Engineer: One target phenylalanine dominates this site, with several binder side chains crowded against it. The target is a DNA-binding ferritin-like protein of the Dps family from Nonomuraea, possibly one domain of it. The binder is an antibody Fv, numbered sequentially along each chain, VH and VL.
Target sequence: MSIRDIIEGKRQWRAHVARVKALPPDYEIVYKEIQRYFFKVGPVGLSDGSLLTGILDFFEEGVAAGKGVLELIGDDVAAFADDLIKDSPTYAELYQESISGKPGTAQK
Starting design: VH: QVQLVQSGAEVKKPGSSVKVSCKASGGSSSIVVYSWVRQAPGQGLEWMGGIIPRYGLTNYAQKFQGRVTITADESTSTAYMELSSLRSEDTAVYYCARRPYFFSYSDQYRPVWGQGTLVTVSS VL: AIRMTQSPSSVSASVGDRVTITCRASQGNSNRLAWYQQKPGRAPKLLISTASTLQSGVPSRFSGGGSGRGFTLTISSLQLEDFATYYCQQFLRFSGTFGQGTKVEIK

Predicted structure:
Amino acid sequence: MSIRDIIEGKRQWRAHVARVKALPPDYEIVYKEIQRYFFKVGPVGLSDGSLLTGILDFFEEGVAAGKGVLELIGDDVAAFADDLIKDSPTYAELYQESISGKPGTAQK
Amino acid sequence: QVQLVQSGAEVKKPGSSVKVSCKASGGSSSIVVYSWVRQAPGQGLEWMGGIIPRYGLTNYAQKFQGRVTITADESTSTAYMELSSLRSEDTAVYYCARRPYFFSYSDQYRPVWGQGTLVTVSS
Amino acid sequence: AIRMTQSPSSVSASVGDRVTITCRASQGNSNRLAWYQQKPGRAPKLLISTASTLQSGVPSRFSGGGSGRGFTLTISSLQLEDFATYYCQQFLRFSGTFGQGTKVEIK
């Protein structure tokens, strides 16, 4: 990772935080709950920012449509978040697979 | 490996309406966007609007606001576009396109296009 | 609404030439910009997404550049199969405004 990459990453993160703060309060609360959940789960798509940016894009669409956040995603926030990552491995799962090298063991 | 199959060509009179269907097969994404794009003979691509079926969100190009209605049926994986008050200038090939709304580890940003539906408006 | 202005409208070129097509958005679009190739009678084919991301199966002679409002598609060494019409598209907020198109013709 170069110094240029570190500087660009900080700029992108600040822009992302600004977009989150611009959300209506109900959207911001739900966004932060989902973000916190994803940091605990560690889905593979989290590190490049595409997952969180996708959520911001979607929430901004809901705001533009005049919807409240639960009207947009339903009242089960955890179900919405799980649906977004249902096909994604976690970093923990990839690590477990990498150390599970016994002969004849099928790992998926 | 989503495939989109559109309904067949239509010939319409001015002042009538047309409804074109777009049926998706394959694919596993649960939250998708369908878009409708038309191309008049010898002209460029023109975006008409789109829908996120799961959440019922629509977005229409201003030019078509009031004349276009985009709907979808998740149970049949089919999107529809209806254009009313047809004029000869609406003669075009109408394409549907489908993409995941969210990028996931297993899904990449890659819209898939239908084969196109020729709609001819003539008196 | 974001307007997309694409230039040139056509270019006449030979195999091996470098071709550059430009697309300018009336407002910033967060690099939500795609490039398509279209041959007569066919649906458009996606080449580049998010301004610069080359799609799987697209030859490396295609590249996308630019940011903010100004974007380019470059074909570094034109091949016979590259004679087609090219479009840019912005896709912010699942809208999909296209540029006017650029026809790349054999000289």
Which residue is that phenylalanine, and what surrounds it?

Analyst: It is target Phe58, on a helix. In the starting design, VH Ile52, Tyr55, Tyr101 and Phe102 all pack against it, and the Tyr101 side chain also hydrogen-bonds to its backbone. Around this greasy center lies charge: VH Arg54 forms a salt bridge with target Asp83, and VL Arg32 forms one with target Asp57. VL Arg93 and Phe94 rest on target Glu61. The structures are predicted, and the verdicts on binding come from scoring them; nothing here is measured.

Engineer: The first round makes one replacement in CDR-H3, VH p.Ser104Gly. Does losing that small polar side chain matter?

Analyst: The predicted effect is neutral, so the working design stays as it is. Ser104 only grazes target Ser88. Gly104 instead makes a backbone-to-backbone hydrogen bond with target Gly45. A likely reading is that a side chain with so little contact has little to lose.

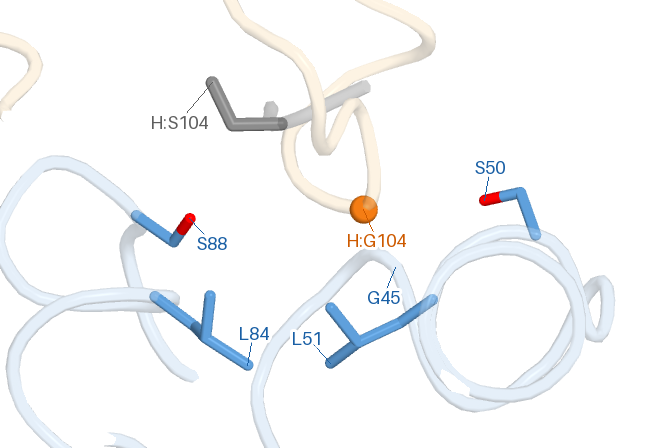
VH p.Ser104Gly near target Gly45, Ser50, Leu51, Leu84 and Ser88, with the old side chain in gray, the new one in orange and the target in blue. The close-ups each come from a single predicted structure, whose polar contacts are dashed; the text follows the consensus of the predictions, so the two can differ.

Engineer: Next is CDR-H1, with VH p.Ile31Gly. That strips away a whole hydrophobic side chain.

Analyst: The variant is superior by the score, and Gly31 is carried forward. Ile31 has only marginal contact with target Asp83 and Leu84, and Gly31 has no steady contact at all. Meanwhile VH Leu57, previously against target Lys67, now also packs on Phe58 and Glu61. The gain may come from that better-placed neighbor, since the glycine itself touches nothing.

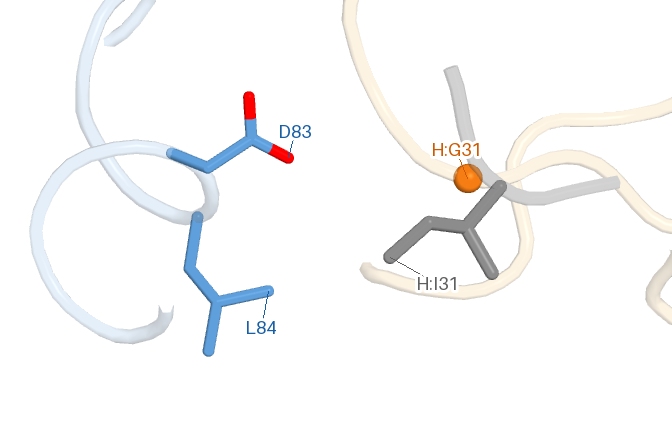
VH p.Ile31Gly beside target Asp83 and Leu84.

Engineer: Two replacements come together in CDR-H2: VH p.Arg54His and VH p.Leu57Trp. One alters a charged residue, the other enlarges a hydrophobic one.

Analyst: Predicted affinity is much lower, and neither replacement is kept. In the working design, Arg54 pairs with target Asp83, while Leu57 packs among target Phe58, Glu61, Lys67 and Leu72. The model finds no reliable placement for the variant, so its new contacts can't be read. Tryptophan's bulk or histidine's weaker positive charge could be at fault, but the pair doesn't separate them.

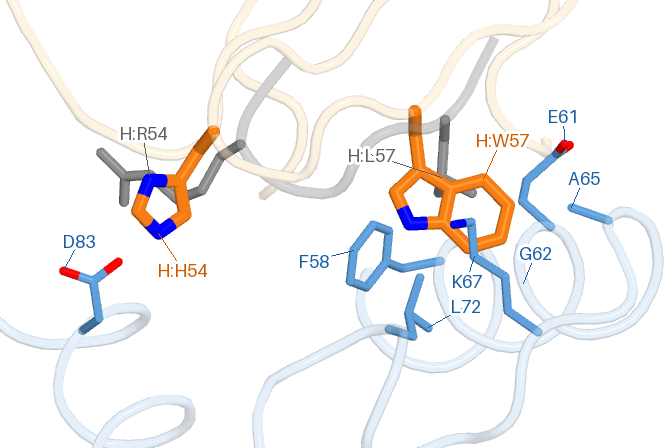
VH p.Leu57Trp and VH p.Arg54His near target Phe58, Glu61, Gly62, Ala65, Lys67, Leu72 and Asp83.

Engineer: Then take position 54 by itself, with VH p.Arg54Ser. Serine is short and uncharged.

Analyst: This replacement is predicted to impair binding, and Arg54 stays. The salt bridge to target Asp83 disappears, and Ser54 makes no steady contact in its place. Leu57 also loses its packing on target Glu61. The simplest inference is that an uncharged side chain can't replace arginine's attraction to the aspartate.

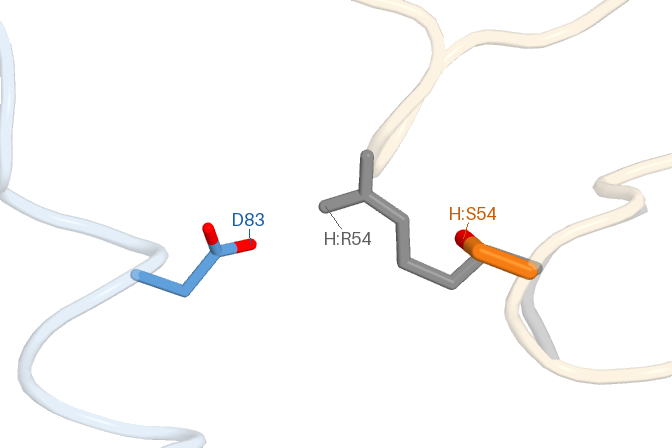
VH p.Arg54Ser beside target Asp83.

Engineer: The next round stays in CDR-H2 with VH p.Tyr55Phe. The ring remains and only the hydroxyl goes.

Analyst: The predicted effect is strongly negative, so Tyr55 remains. Tyr55 packs on target Phe58 and Phe80. Phe55 packs on both and on target Leu72 as well, so the listed contacts don't explain the drop. The hydroxyl is the only chemical difference, which suggests that it matters, though no hydrogen bond from it appears in the model.

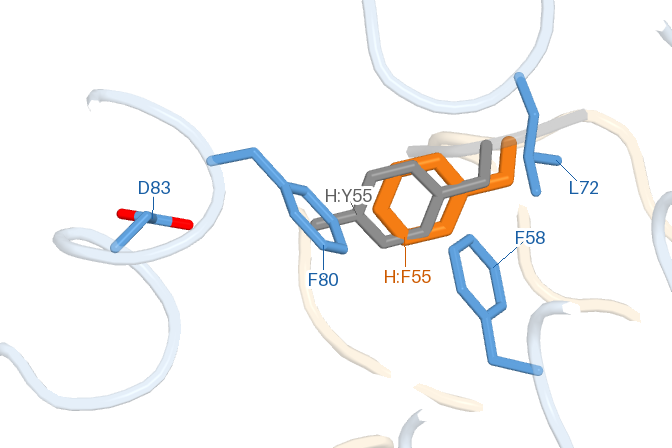
VH p.Tyr55Phe near target Phe58, Leu72, Phe80 and Asp83.

Engineer: VH p.Arg54Ser comes back, this time with VH p.Phe103Gln in CDR-H3. How does the pair compare with the working design?

Analyst: The pair is superior by the score, and both replacements are carried forward. Ser54 again gives up the salt bridge to target Asp83. Phe103 has no steady contact, and Gln103 merely brushes target Leu84. The larger change is at VH Tyr105, which leaves target Val44 and Pro89, packs on Thr53 and Gly54, and hydrogen-bonds to Asp57. That new set of contacts may outweigh the lost salt bridge. Ser54 alone scores worse, so the benefit depends on Gln103 or on the combination; Gln103 alone is untested.

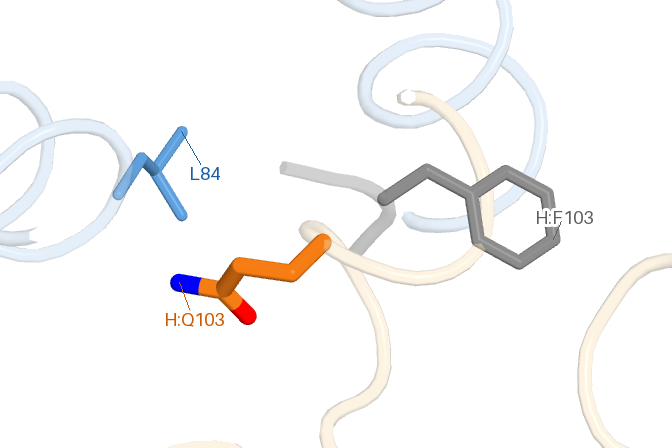
VH p.Phe103Gln beside target Leu84.

Engineer: With the working design changed, the next round repeats VH p.Tyr55Phe. Does the new background alter the answer?

Analyst: No, predicted affinity is again much lower, and Tyr55 is retained. Here the tyrosine packs on target Phe58, Leu72 and Phe80. This time the phenylalanine variant has no dependable predicted placement, so there are no new contacts to compare. The repeat strengthens the inference that the polar hydroxyl counts, without showing how.

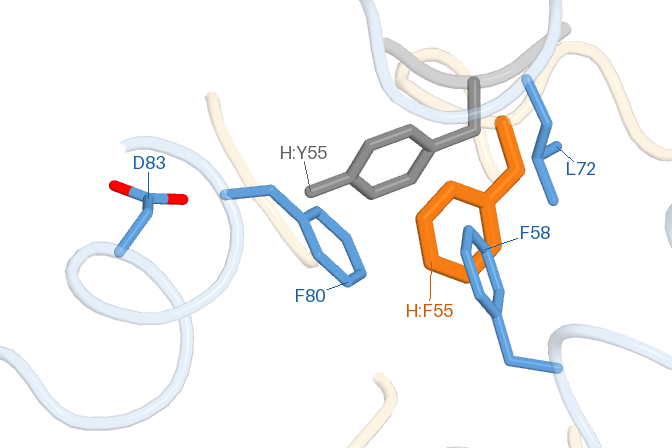
VH p.Tyr55Phe laid onto the earlier design's pose, with target Phe58, Leu72, Phe80 and Asp83.

Engineer: The next pair spans both chains: VH p.Gln108Arg in CDR-H3 and VL p.Leu92Asn in CDR-L3.

Analyst: The pair is inferior by the score, by a wide margin, and is dropped. Gln108 has no steady contact. Arg108 gains a salt bridge and packing with target Asp57, but also lies near target Arg19, which carries the same charge. VL Leu92 touches target Asp57 lightly, while Asn92 lightly touches Asp87. The binder also settles in a different pose, so one favorable charge pair evidently doesn't secure a good overall fit. Blame can't be divided between the two.

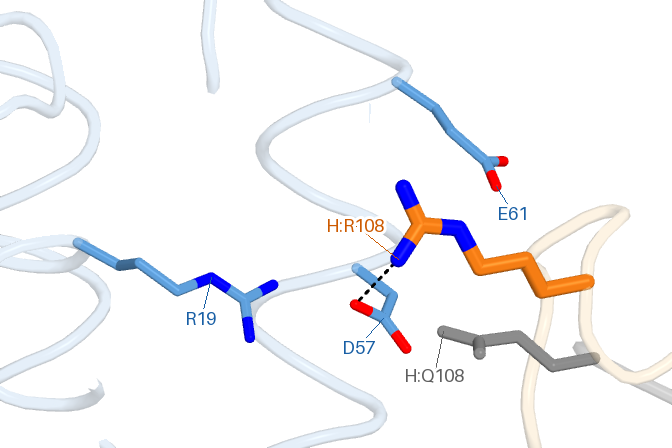
VH p.Gln108Arg near target Arg19, Asp57 and Glu61, with the old binder laid onto the new pose.

Engineer: VH p.Gln108Arg returns in a set of three, with VH p.Ser29Arg in CDR-H1 and VH p.Arg99Tyr in CDR-H3. Two arginines arrive and one leaves.

Analyst: The set is predicted to improve binding, and all three replacements are carried forward. Ser29 and Gln108 have no steady contacts beforehand. Arg29 now forms a salt bridge with target Asp87, despite having the like-charged Lys86 nearby. The Arg108 side chain hydrogen-bonds to the backbone of Asp87 and packs on Pro89. Position 99 has no steady contact either before or after. Positive charge facing target Asp87 is a plausible source of the gain, but the three aren't tested separately.

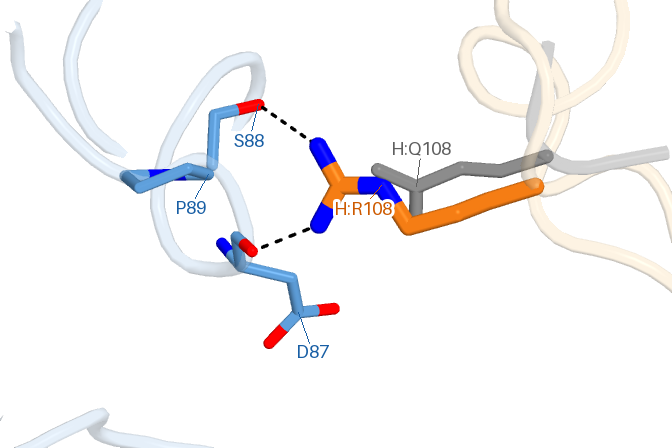
VH p.Gln108Arg near target Asp87, Ser88 and Pro89.

Engineer: Now CDR-H3 alone, with VH p.Phe102Leu. Leucine is still hydrophobic, but smaller and not aromatic.

Analyst: The predicted effect is negative, so Phe102 stays. It packs on target Gly54, Ile55, Phe58, Phe80 and Leu84; Leu102 keeps all of these except Ile55. Two hydrogen bonds elsewhere also vanish, from Tyr101 to the Phe58 backbone and from Arg108 to the Asp87 backbone. Leucine's smaller, nonaromatic side chain probably fills this greasy patch less well.

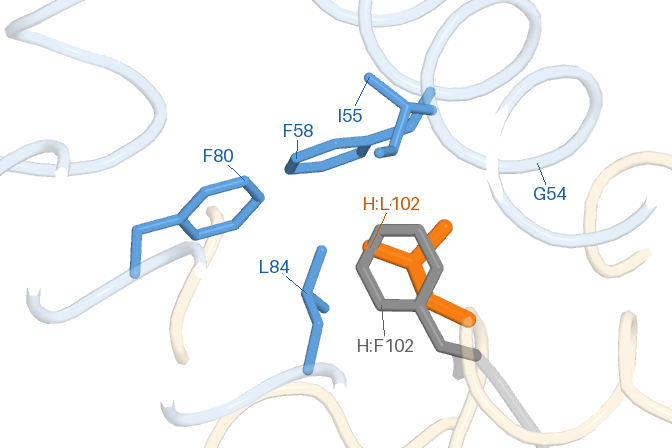
VH p.Phe102Leu near target Gly54, Ile55, Phe58, Phe80 and Leu84.

Engineer: Two VH loops change next: p.Ser30Asn in CDR-H1 and p.Tyr105Arg in CDR-H3.

Analyst: Predicted affinity is lower, and the working design is unchanged. Residue 30 only skims target Asp83, as serine or as asparagine. Tyr105 has more to lose: packing on target Thr53, Gly54 and Asp57, a hydrogen bond to Asp57, and a backbone hydrogen bond to Ser50. Arg105 packs on Pro89 instead, and the pose shifts. Arg29 loses its salt bridge to target Asp87, Arg108 loses its hydrogen bond there, and VH Asp107 comes close to that same negative residue. VL Arg93 does gain packing on target Glu60. Loss of the tyrosine's contacts is a reasonable suspect, but this pair doesn't isolate it.

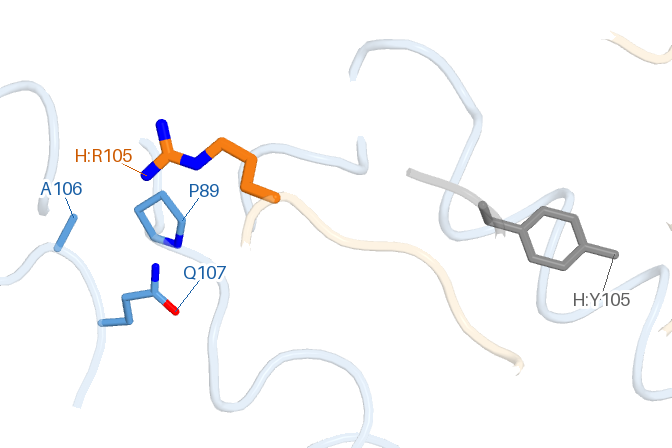
VH p.Tyr105Arg near target Pro89, Ala106 and Gln107, with the old binder laid onto the new pose.

Engineer: The next round has three replacements: VH p.Ile52Leu in CDR-H2, VH p.Tyr105Pro in CDR-H3 and VL p.Arg93Phe in CDR-L3.

Analyst: Together they are strongly inferior by the score, and none is adopted. Ile52 now contributes only a light touch on target Phe58. Tyr105 holds the contacts just described. VL Arg93 forms salt bridges with target Asp57, Glu60 and Glu61, although like-charged Arg19 is close by. The variant has no trustworthy modelled pose. Phenylalanine can't supply arginine's charge to that acidic cluster, which may contribute, but the three effects remain tangled.

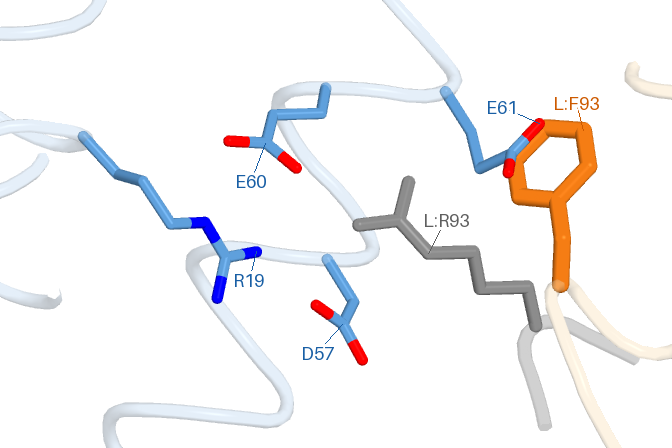
VL p.Arg93Phe laid onto the earlier design's pose, with target Arg19, Asp57, Glu60 and Glu61.

Engineer: Another three follow: VH p.Ser30Gly, VH p.Tyr55Phe and VL p.Arg93Lys. Lysine at least keeps the positive charge.

Analyst: This set is predicted to impair binding severely, and the working design stands. Ser30 is marginal against target Asp83, Tyr55 packs on Phe58, Leu72 and Phe80, and VL Arg93 holds its acidic cluster. No replacement contacts can be trusted, because the variant lacks a settled pose. Tyr55Phe is strongly negative by itself in earlier rounds, so it may be enough to explain the fall. Whether lysine could serve at VL 93 stays open.

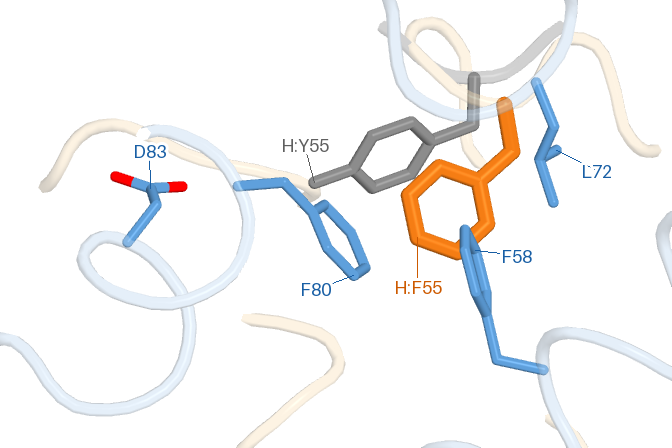
VH p.Tyr55Phe laid onto the earlier design's pose, with target Phe58, Leu72, Phe80 and Asp83.

Engineer: Next come VH p.Ser30Phe, VH p.Tyr99Arg and VH p.Tyr105Pro. The second restores the starting residue at position 99.

Analyst: Predicted affinity is far lower for the trio, and all three are rejected. Ser30 barely meets target Asp83, and Tyr99 has no steady contact, so Tyr105 has the most contacts at stake. Proline lacks the aromatic ring and the hydroxyl, a likely handicap there. Still, the variant's placement is uncertain and the replacements aren't separated.

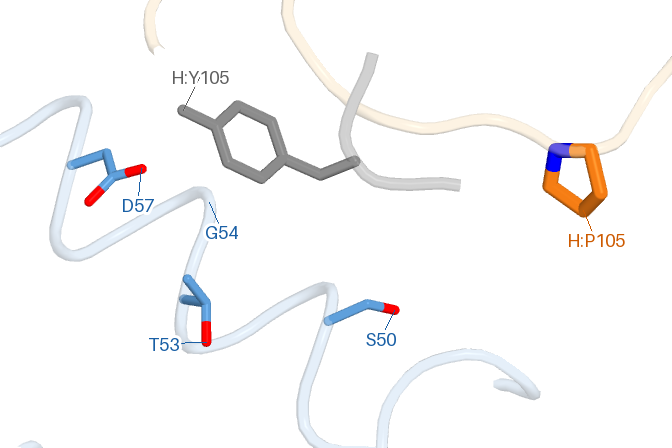
VH p.Tyr105Pro laid onto the earlier design's pose, with target Ser50, Thr53, Gly54 and Asp57.

Engineer: Then test position 105 without companions, using VH p.Tyr105Arg.

Analyst: The predicted effect is strongly negative, and Tyr105 stays. Its contacts with target Ser50, Thr53, Gly54 and Asp57 give way to packing on Pro89, and the pose shifts. A new hydrogen bond from VH Ser104 to target Ser88 doesn't make up for that. Arginine could in principle attract Asp57, yet it makes no contact there in the model. The inference is that tyrosine's mix of aromatic and polar character suits this spot better than charge.

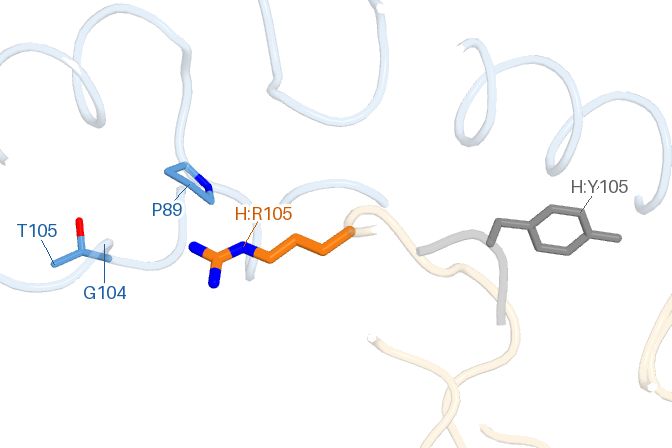
VH p.Tyr105Arg near target Pro89, Gly104 and Thr105, with the old binder laid onto the new pose.

Engineer: And the light chain alone, with VL p.Arg93Leu?

Analyst: It is inferior by the score, by a large margin, so Arg93 is kept. The arginine packs on target Asp57 and Glu61 and forms salt bridges with both and with Glu60. Leucine has no charge to offer these acids, which is the probable reason for the loss. The variant's own pose is too uncertain to show more.

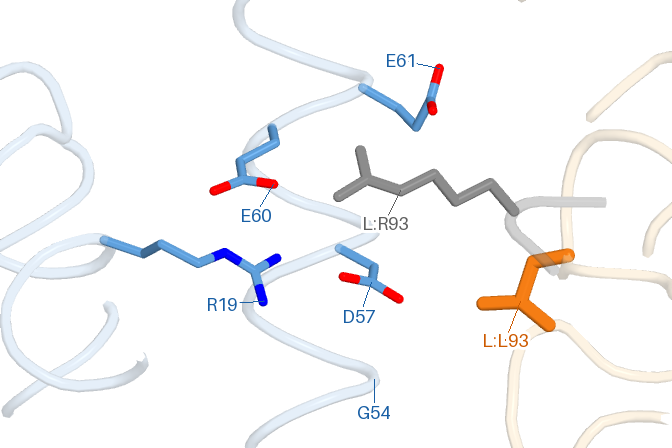
VL p.Arg93Leu laid onto the earlier design's pose, with target Arg19, Gly54, Asp57, Glu60 and Glu61.

Engineer: One more set, all in VH: p.Leu57Pro in CDR-H2, with p.Tyr101Gln and p.Arg108Tyr in CDR-H3.

Analyst: The three together are predicted to impair binding badly, and none is accepted. Leu57 packs on target Phe58, Glu61, Lys67 and Leu72. Tyr101 packs on Phe58 and bonds to its backbone, while Arg108 holds the Asp87 backbone and Pro89. All three positions are in use, so several contacts are at risk at once. With no dependable pose for the variant, the damage can't be assigned to any one of them.

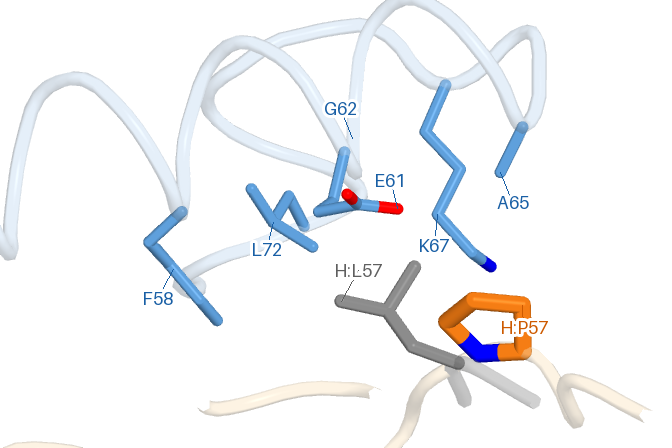
VH p.Leu57Pro laid onto the earlier design's pose, with target Phe58, Glu61, Gly62, Ala65, Lys67 and Leu72.

Engineer: Which design is best overall, then?

Analyst: The one carrying VH Arg29, Gly31, Ser54, Tyr99, Gln103 and Arg108, with VL unchanged. Its predicted binding is far better than the starting design's, and confidence in its modelled interface is moderate.
Final design: VH: QVQLVQSGAEVKKPGSSVKVSCKASGGSRSGVVYSWVRQAPGQGLEWMGGIIPSYGLTNYAQKFQGRVTITADESTSTAYMELSSLRSEDTAVYYCARYPYFQSYSDRYRPVWGQGTLVTVSS VL: AIRMTQSPSSVSASVGDRVTITCRASQGNSNRLAWYQQKPGRAPKLLISTASTLQSGVPSRFSGGGSGRGFTLTISSLQLEDFATYYCQQFLRFSGTFGQGTKVEIK

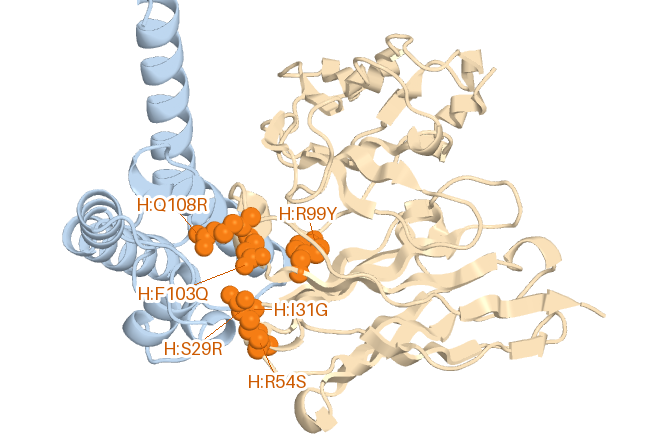
The whole final complex, with the target in pale blue, the binder in pale orange and the side chains that differ from the start as orange spheres.

Engineer: What does this target want from a binder?

Analyst: The predictions favor an aromatic, partly polar VH surface over target Phe58, flanked by positive charge. Position 55 calls for tyrosine; phenylalanine fails there even alone. Position 102 prefers phenylalanine to leucine. Position 105 suits tyrosine, which reaches target Asp57; arginine alone is much worse, and proline fails only in company. VH Leu57 and Tyr101 also cover Phe58, but their replacements are tested only in groups, so their individual worth is less certain.

On the light chain, position 93 favors arginine facing target Asp57, Glu60 and Glu61. Leucine alone loses heavily, while phenylalanine and lysine are tested only alongside other changes. VH Arg29 and Arg108 appear useful near target Asp87, though they arrive together, and Arg108 does poorly in another combination. Glycine is favored at VH 31. Arg54 can be given up when Gln103 comes with the change, but not for serine alone. The things to avoid are trimming the aromatic residues, removing the positive charge that faces the acidic cluster, and assuming that one new salt bridge makes up for a displaced pose.